# Swaps in an antibody Fv against a phage head-tail connector protein

The target is a phage head-tail connector protein from Eubacteriales.

Target sequence: MTYDELVNAAKLRARKVSNDVLDEDVKTHVDFALADLKRIGVNEEKFLKVPSDPLIVGAVLAYVKAYYCMDTYHEKWLECYNTTLTKIKGGKYK

Starting Fv, numbered sequentially along each chain: VH: EVQLQESGAELVRPGTSVKMSCKAAGYFSTRDYLGWVKQRPGHGLEWIGDILPPSGKTNYNEKFKGKATLTADTSSSTAYMQLSSLTSEDSALYYCARTPFNYYNALAYWGQGTLVTVSA VL: DIVMTQSPASLSASVGETVTITCRASENIDNKLTWYQQKQGKSPQLLVYNANNLAEGVPSRFSGSGSGTQFSLKINSLQPEDFGSYYCQHSLGGSLTFGTGTKLEIK

Computed backbone of the complex, before any changes:
Amino acid sequence: MTYDELVNAAKLRARKVSNDVLDEDVKTHVDFALADLKRIGVNEEKFLKVPSDPLIVGAVLAYVKAYYCMDTYHEKWLECYNTTLTKIKGGKYK
Amino acid sequence: EVQLQESGAELVRPGTSVKMSCKAAGYFSTRDYLGWVKQRPGHGLEWIGDILPPSGKTNYNEKFKGKATLTADTSSSTAYMQLSSLTSEDSALYYCARTPFNYYNALAYWGQGTLVTVSA
Amino acid sequence: DIVMTQSPASLSASVGETVTITCRASENIDNKLTWYQQKQGKSPQLLVYNANNLAEGVPSRFSGSGSGTQFSLKINSLQPEDFGSYYCQHSLGGSLTFGTGTKLEIK
């Protein structure tokens, strides 16, 4: 999954009225999740050259969902995100 | 090319606080952490923590929690570190350094350092 | 925290020699190891990232190797400008701690 494909998947998960401002905000949140993935050791080339692992994609989409869902689900999606990062860190994503 | 410009040397008294700055030449990246590193004379390098300036997210070395506070102002492309409750142990050279996304978490671009001297 | 230990703490060598500096991590960090050079009075400079990739502009006489818990920086045909201190740093999450440092003195 390329970076652009990942951003498009994130936009679908946000399920908001689409406009250029909201689309850039979704892309920014994808970037924040990618910064965390880089920090825990994920090889950047996994997003550019080889289709992404479902755990990596799942982490990014959970993070985006945390910021585009109802307030009552925000902490649940962040917990999902953080749990998924822990699984990724324990895996073979160098 | 100068990527990061740090604020000038500080001479401060014990028990006070000091706030230093690190100005980036361009906009802060949404994907690049900005790190802070301490170097005491005759000692090695100590990682203090980092910040993702557009998000405000921070990570700290446990040794520096309560000592250092990292913030950023994206409109001015400036990151800040405040050191509180200063002691002679805080006398050091403090660097900011940027991690370009393609270099992973490696500190590729360093500021010139801010010298802090804590003197009674 | 992952503890990074370098050896030797100091090293003297002559121009033209080949030297090796080692870095040990207290736990497996895969290939997430960075090397820096710091010349006296200067900011650190990135040499190697992800264990064996040279940063842009770094001379090919530098090479990094290793994975897991044991890593090395090798300098072939030592030059006078290679004098200074060398630091490793892990880049695997959490606190990104530095190694203890190695001072390289040229005879």
């Amino acid at each position: 999954m390329t970076y652009d494909e990942l951003v498009n998947a994130a936009k679908l998960r946000a399920r908001k009225v689409s406009n250029d401002v909201l689309d850039e905000d979704v892309k920014t949140h994808v970037d924040f999740a990618l910064a965390d993935l880089k920090r825990i050791g994920v090889n950047e080339e996994k997003f550019l050259k080889v289709p992404s692992d479902p755990l990596i994609v799942g982490a990014v989409l959970a993070y985006v969902k945390a910021y585009y869902c109802m307030d009552t689900y925000h902490e649940k999606w962040l917990e999902c995100y953080n749990t998924t990062l822990t699984k990724i860190k324990g895996g073979k994503y160098k | 090319e100068v990527q990061l410009q740090e604020s000038g040397a500080e001479l401060v008294r014990p028990g006070t606080s000091v706030k230093m700055s690190c100005k980036a030449a361009g906009y802060f990246s949404t994907r690049d952490y900005l790190g802070w590193v301490k170097q005491r004379p005759g000692h090695g390098l100590e990682w203090i923590g980092d910040i993702l300036p557009p998000s405000g997210k921070t990570n700290y070395n446990e040794k520096f929690k309560g000592k250092a506070t990292l913030t950023a102002d994206t409109s001015s492309s400036t990151a800040y570190m405040q050191l509180s409750s200063l002691t002679s142990e805080d006398s050091a050279l403090y660097y900011c350094a940027r991690t370009p996304f393609n270099y992973y978490n490696a500190l590729a671009y360093w500021g010139q350092g801010t010298l802090v001297t804590v003197s009674a | 925290d992952i503890v990074m230990t370098q050896s030797p703490a100091s090293l003297s060598a002559s121009v033209g020699e080949t030297v090796t500096i080692t870095c040990r991590a207290s736990e497996n960090i895969d290939n997430k190891l960075t090397w820096y050079q710091q010349k006296q009075g200067k900011s650190p400079q990135l040499l190697v990232y992800n264990a064996n990739n040279l940063a842009e502009g770094v001379p090919s006489r530098f090479s990094g190797s290793g994975s897991g818990t044991q890593f090395s920086l090798k300098i072939n045909s030592l030059q006078p400008e290679d004098f200074g201190s060398y630091y490793c740093q892990h880049s695997l999450g959490g606190s990104l701690t530095f190694g203890t440092g190695t001072k390289l003195e040229i005879k």

All structures here, and all verdicts on whether a swap helps, harms or preserves binding, are computed rather than measured.

## 1. Heavy R31V + light L96F

Heavy Arg31 in CDR-H1 rests against target Asp31, and light Leu96 in CDR-L3 against target Arg39. Scoring the pair suggests essentially unchanged binding, so the starting design remains the baseline.

Both new residues keep those partners. The heavy Val31 backbone adds a hydrogen bond to target Lys38 and heavy Phe101 reaches target Phe47, but heavy Asn105 loses its bond to the target Arg39 backbone. Gains and losses may cancel.

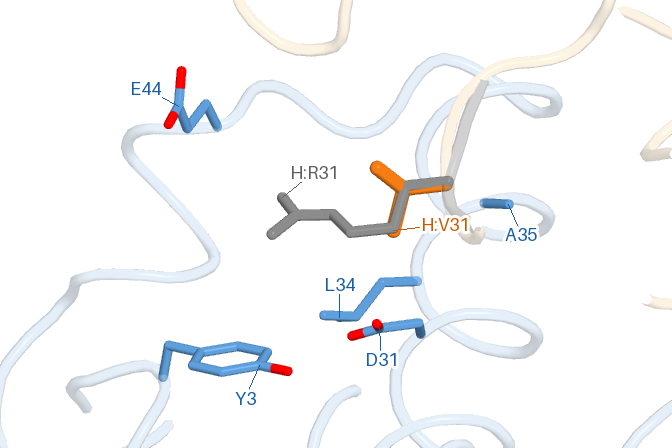
Heavy R31V near target Asp31, Leu34 and Ala35, with the old side chain gray, the new one orange and target residues blue. The close-ups each come from a single predicted structure, whose polar contacts are dashed; a bond that most other predictions lack is treated as absent in the text.

## 2. Heavy R31L + S55I + N102T + N105S

Heavy Arg31 touches target Asp31, and heavy Ser55 in CDR-H2 touches target Phe32. In CDR-H3, heavy Asn102 grazes target Glu44, while heavy Asn105 hydrogen-bonds to the target Arg39 backbone. Placed in the baseline, these swaps seem unfavorable to predicted binding and are dropped.

The mutant has no reliable modelled placement, so contacts cannot show which swap is responsible.

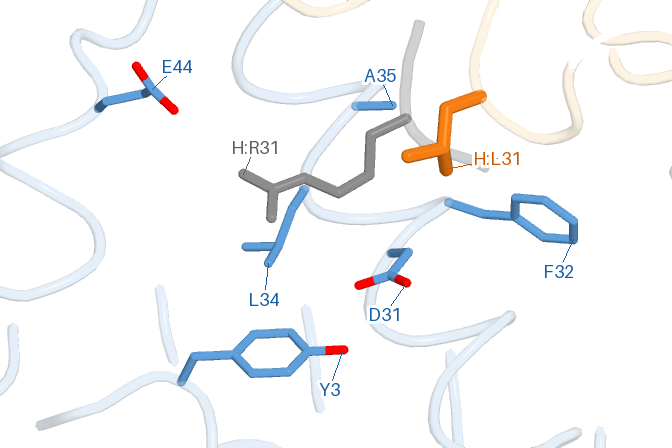
Heavy R31L near target Asp31, Phe32 and Leu34.

## 3. Heavy T30V + R31L + Y104L

Heavy Thr30 hydrogen-bonds to target Asp31, which heavy Arg31 also touches. Heavy Tyr104 lies against target Lys38 and bonds to it through the binder's backbone. Following these swaps, the complex shows impaired predicted binding, and the baseline stands.

No dependable pose emerges. Making two neighbors of an aspartate hydrophobic may be costly, but the CDR-H3 swap could matter too.

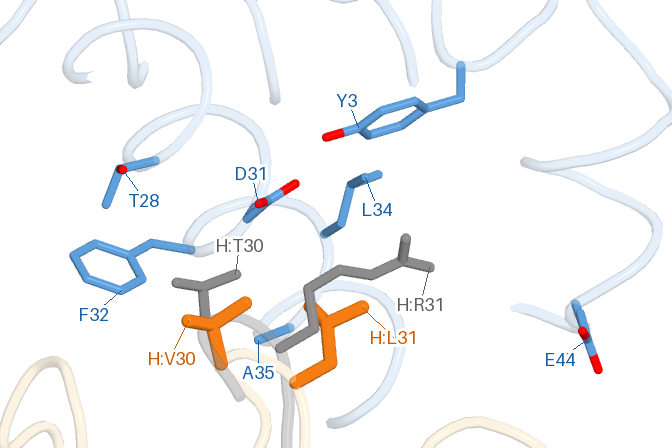
Heavy R31L and T30V near target Thr28, Asp31 and Phe32.

## 4. Heavy S55I + N59P

In CDR-H2, heavy Ser55 meets target Phe32 and heavy Asn59 meets target Arg39. Computed for this pair: weaker binding. Neither swap is kept.

The new contacts are uncertain. Proline removes a backbone NH and may distort the strand, though the branched isoleucine, shared with mutant 2, is also a suspect.

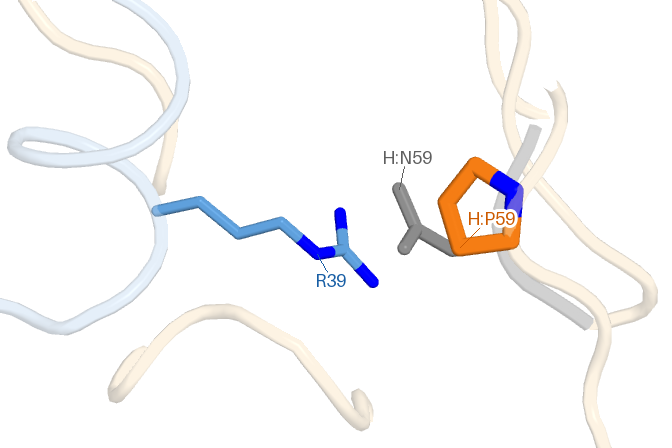
Heavy N59P beside target Arg39, with the mutant laid onto the earlier design's pose.

## 5. Heavy T99L

Heavy Thr99, at the base of CDR-H3, only brushes target Lys38. Scoring T99L suggests better binding, and this mutant becomes the baseline.

The leucine itself just grazes target Arg39. Heavy Phe101 gains contact with target Ala35, while heavy Lys57, heavy Asn59 and light Asp30 lose contacts. The benefit may be indirect, with the larger nonpolar side chain settling CDR-H3 against the target helix.

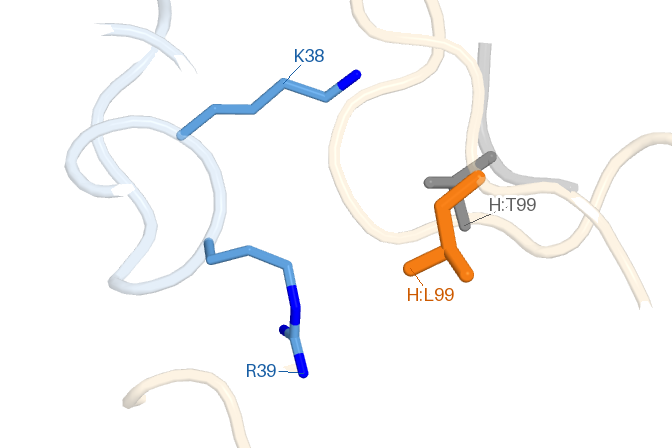
Heavy T99L near target Lys38 and Arg39.

## 6. Heavy R31Y

In this baseline, heavy Arg31 forms a salt bridge with target Asp31. It seems that R31Y is strongly unfavorable to predicted binding, so arginine stays.

The Fv cannot be placed with confidence. Lost charge is an incomplete explanation, since valine is tolerated in mutant 1. More likely, a bulky, rigid ring fits this spot poorly.

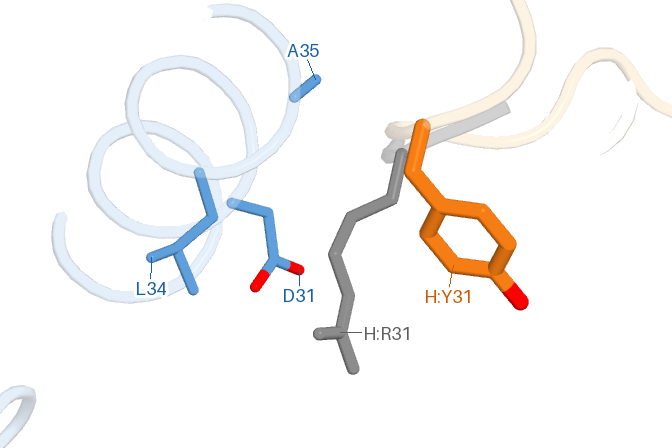
Heavy R31Y near target Asp31, Leu34 and Ala35.

## 7. Heavy P54D + light K32Q

Heavy Pro54 in CDR-H2 leans on target Phe32. Light Lys32 in CDR-L1 hydrogen-bonds to target Asn43 and the target Gly41 backbone. Following both swaps, the modelled complex shows greatly impaired binding, and the pair is discarded.

There is no trustworthy pose to inspect. A carboxylate may be unwelcome beside an aromatic ring on an already acidic stretch of helix, but its effect cannot be separated from the loss of the lysine.

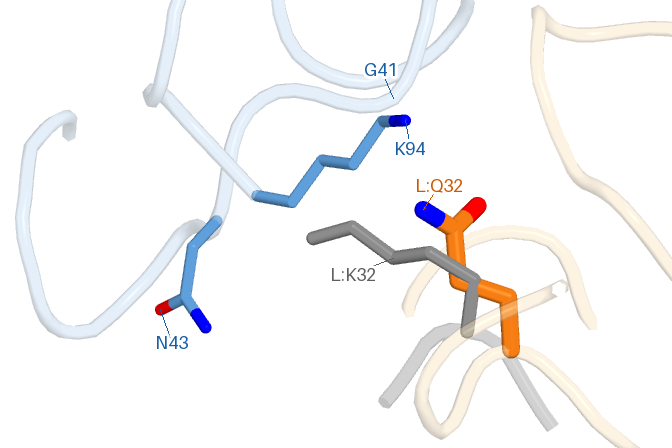
Light K32Q near target Gly41, Asn43 and Lys94.

## 8. Heavy P54G + heavy N102G + light G94V

Heavy Pro54 contacts target Phe32, heavy Asn102 skims target Lys38, and the backbone of light Gly94 in CDR-L3 bonds to target Arg39. Computed for the trio: tighter binding. All three enter the baseline.

Light Val94 keeps the backbone bond and adds nonpolar contact with target Ile40, while heavy Gly54 scarcely reaches target Phe32. The backbones of heavy Gly102 and Tyr104 now bond to target Glu44, and heavy Leu99 takes over from heavy Phe101 as a backbone partner of target Lys38. Glycine may let CDR-H3 adopt a better shape as valine covers a hydrophobic spot, though no swap is tested alone.

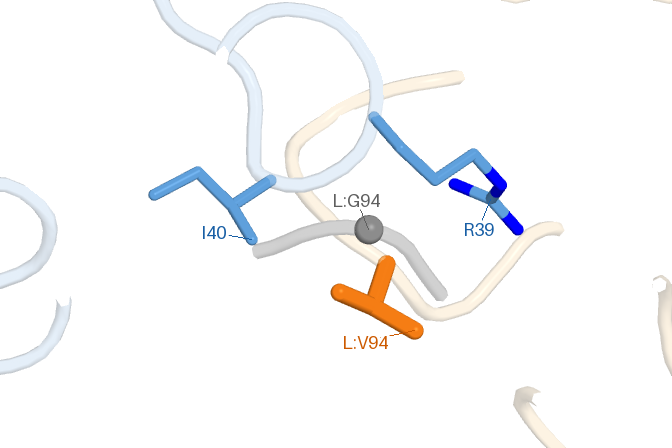
Light G94V beside target Arg39 and Ile40.

## 9. Heavy K57R + light G93Q

Heavy Lys57 in CDR-H2 hardly reaches target Asp36, and the light Gly93 backbone bonds to target Arg39. Scoring the pair suggests better binding, and both are carried forward.

Heavy Arg57 forms a salt bridge with target Asp36 and a hydrogen bond to target Asn82. Light Gln93 gives up the backbone bond. Arginine's longer reach and broad guanidinium group plausibly let it serve both partners, although the gain belongs to the pair.

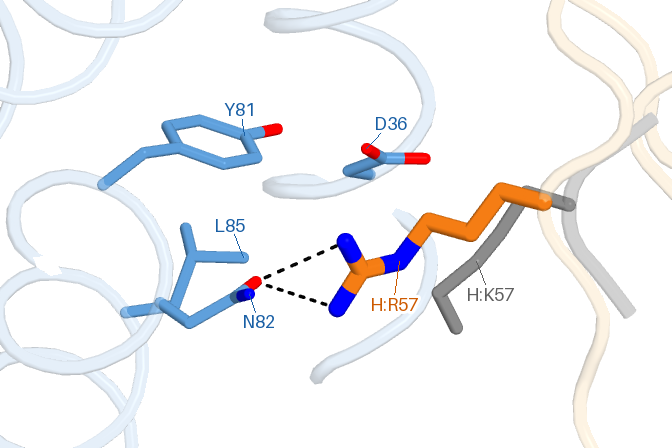
Heavy K57R with target Asp36, Tyr81, Asn82 and Leu85.

## 10. Heavy L52I + F101L + N105K

Heavy Leu52 in CDR-H2 covers target Phe32 and Ala35. Heavy Phe101 sits among target Leu34, Ala35, Lys38 and Glu44, and heavy Asn105 bonds to the target Arg39 backbone. In the baseline, this set appears highly unfavorable to computed binding and is not kept.

The pose changes. Heavy Ile52 still meets target Phe32, but heavy Leu101 lands on target Tyr67, His74 and Leu78, and heavy Lys105 has no stable partner. Removing the ring and bringing positive charge near target Lys38 and Arg39 may together undo the original fit.

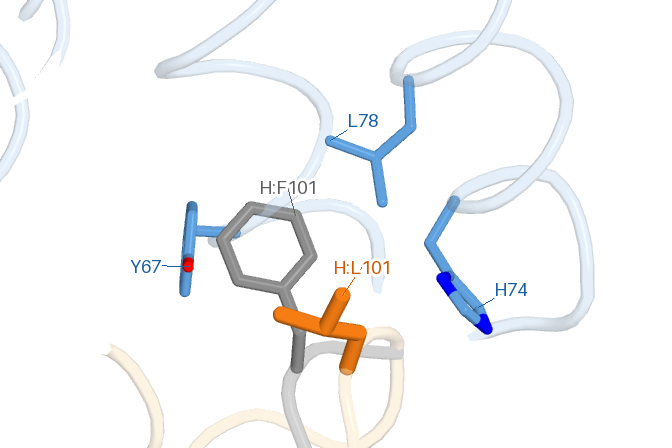
Heavy F101L near target Tyr67, His74 and Leu78, with the old binder laid onto the mutant's pose.

## 11. Heavy P100S + F101K + N105G

Heavy Pro100 lightly touches target Lys38, heavy Phe101 fills the patch around target Leu34, and heavy Asn105 holds the target Arg39 backbone. After these CDR-H3 swaps, predicted binding is severely impaired. The baseline is unchanged.

No convincing complex forms in the model. Serine and glycine could loosen the loop, while lysine would put a charge on a largely nonpolar patch.

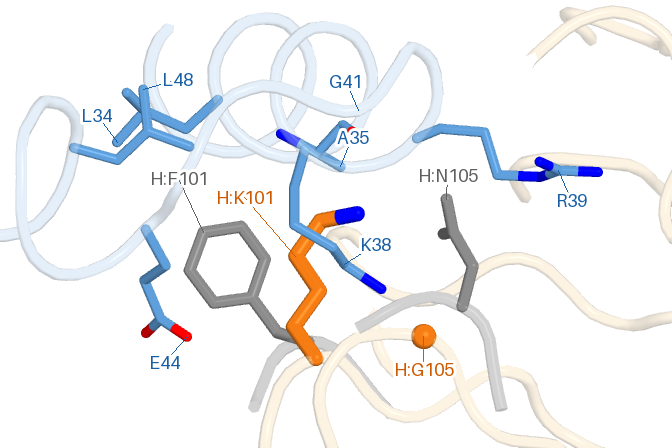
Heavy F101K and N105G near target Leu34, Lys38 and Arg39, with the mutant laid onto the earlier design's pose.

## 12. Heavy R31V + heavy F101H + heavy N105D + light L96E

Heavy Arg31 pairs with target Asp31, and heavy Phe101 lies over target Leu34 and Ala35. Heavy Asn105 engages target Arg39, which light Leu96 brushes. Computed for this set: much weaker binding. It is set aside.

Heavy Val31 touches target Phe32, but the other new residues make no lasting contact, and heavy Thr30 lets go of target Asp31. Acids offered near target Arg39 form no salt bridge, suggesting that complementary charge needs suitable geometry to pay off.

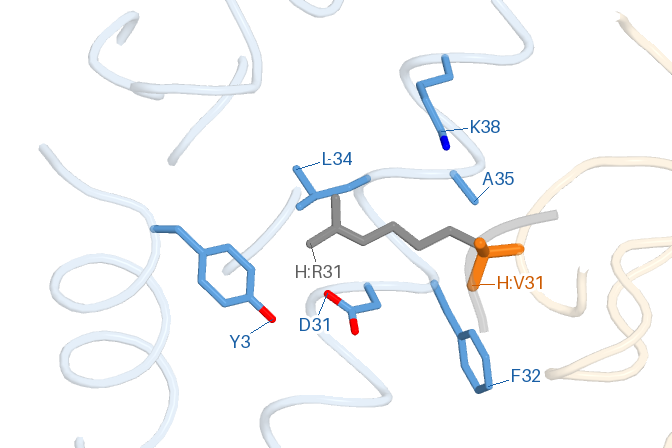
Heavy R31V near target Asp31, Phe32 and Lys38.

## 13. Heavy R31H + Y33K + L99W + F101W

Heavy Arg31 pairs with target Asp31, and heavy Tyr33 in CDR-H1 hydrogen-bonds to target Asp36. Heavy Leu99 rests on target Arg39, and heavy Phe101 on the target Leu34 patch. Scoring these swaps suggests far poorer binding, so none is retained.

The pose is unresolved. Two tryptophans may overcrowd the center of the interface, and lysine replaces a ring that lay against the positively charged target Arg39.

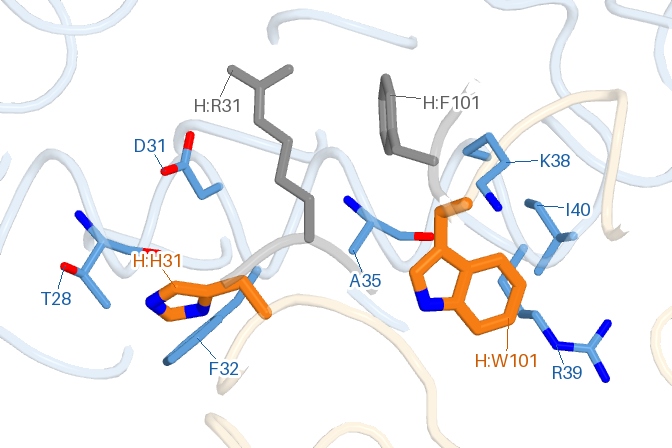
Heavy F101W and R31H near target Asp31, Ala35 and Lys38, with the mutant laid onto the earlier design's pose.

## 14. Heavy F28T + S29F + R31N + Y104S

Heavy Phe28 and Ser29 in CDR-H1 have no persistent target contact. Heavy Arg31 bridges to target Asp31, and heavy Tyr104 skirts target Lys38 and Asn43 through Glu45. The combination seems favorable to predicted binding and becomes the baseline.

Heavy Thr28 and Phe29 still lack steady partners, heavy Asn31 only grazes the helix, and heavy Thr30 loses target Asp31. Heavy Ser104 keeps the backbone bond to target Glu44, while heavy Asn105 gains contact with target Lys38. The contacts do not fully explain the gain. Smaller side chains or a reshaped CDR-H1 may let CDR-H3 seat more closely.

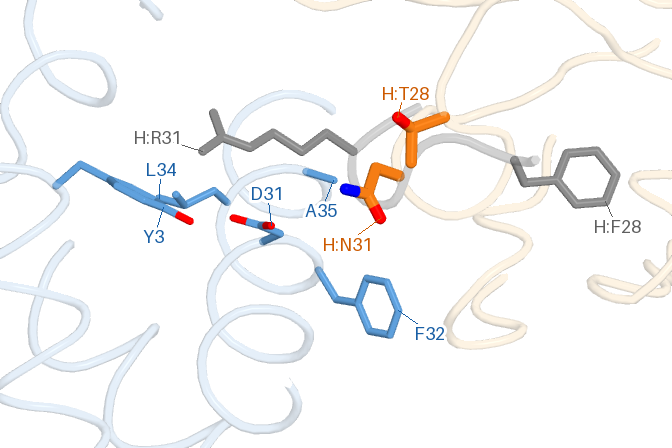
Heavy R31N and F28T with target Asp31, Phe32 and Ala35.

## 15. Heavy N105Y

Heavy Asn105 now nestles against target Lys38 and Arg39, hydrogen-bonding to both backbones. Following N105Y, the complex shows sharply impaired predicted binding, and asparagine stays.

No reliable pose is found, but this single swap ties the loss to one position. Tyrosine is probably too large for the space and unable to reproduce the compact amide's bonds.

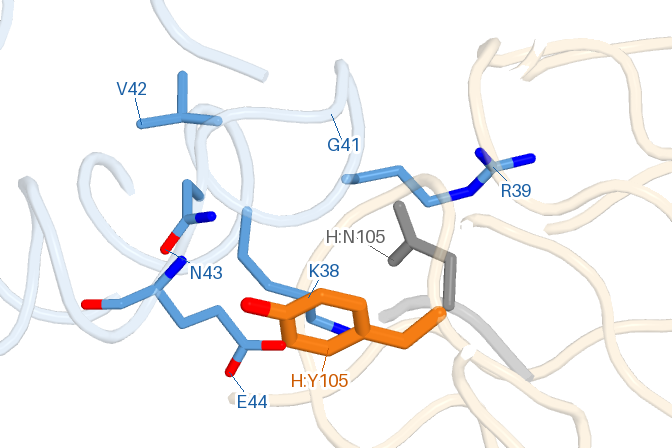
Heavy N105Y near target Lys38, Arg39 and Gly41, with the mutant laid onto the earlier design's pose.

## 16. Heavy Y33F + N105E

Heavy Tyr33 bonds to target Asp36 and lies against target Arg39, while heavy Asn105 grips the target Lys38 and Arg39 backbones. Computed for the pair: much weaker binding. The baseline holds.

Heavy Phe33 touches target Ala35 and Arg39 but has no hydroxyl to offer target Asp36. Heavy Glu105 stays against target Arg39 and bonds to the target Gly41 backbone instead. Both swaps remove side-chain hydrogen-bond donors, and either could account for the loss.

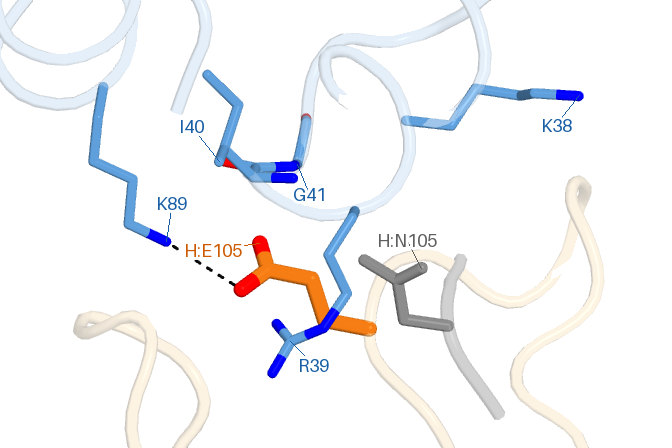
Heavy N105E near target Lys38, Arg39 and Gly41.

## The resulting design and the target's preferences

Mutant 14 is the best overall, with a confidently modelled interface and far better predicted binding than the start. It carries heavy F28T + S29F + R31N + P54G + K57R + T99L + N102G + Y104S and light G93Q + G94V.

Final Fv: VH: EVQLQESGAELVRPGTSVKMSCKAAGYTFTNDYLGWVKQRPGHGLEWIGDILPGSGRTNYNEKFKGKATLTADTSSSTAYMQLSSLTSEDSALYYCARLPFGYSNALAYWGQGTLVTVSA VL: DIVMTQSPASLSASVGETVTITCRASENIDNKLTWYQQKQGKSPQLLVYNANNLAEGVPSRFSGSGSGTQFSLKINSLQPEDFGSYYCQHSLQVSLTFGTGTKLEIK

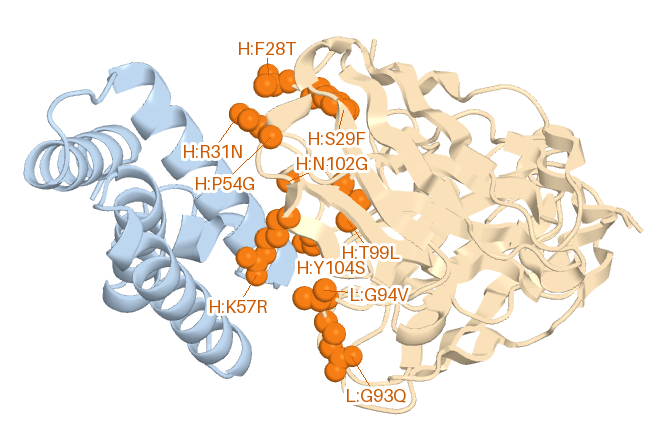
The whole final complex, with the target pale blue, the binder pale orange and side chains that differ from the start as orange spheres.

The predictions favor a binder that follows the target helix from Phe32 to Ile40 and surrounds target Arg39. Heavy Asp50 supplies the salt bridge to that arginine, while heavy Tyr33, Leu99 and Asn105 and light Leu96 enclose it. Leucine at heavy 99 is the only gain shown by a swap made alone.

For polar contacts, the predictions favor well-placed donors: tyrosine at heavy 33 and arginine at heavy 57 for target Asp36, and asparagine at heavy 105 for the backbone at the helix end. Every mutant replacing that asparagine fares worse. Small residues at heavy 102 and 104 suit the approach to target Glu44, which uses the binder's backbone.

For nonpolar contacts, they favor phenylalanine at heavy 101 over target Leu34, Ala35 and Lys38, leucine at heavy 52 against target Phe32, and valine at light 94 against target Ile40. These preferences rest on contacts and combined swaps.

The salt bridge to target Asp31 appears dispensable. The clearest thing to avoid is tyrosine at heavy 31 or 105. Less directly, the predictions also disfavor replacing heavy Phe101 or Tyr33, putting a charge at heavy 105, and adding acids at heavy 54 or light 96.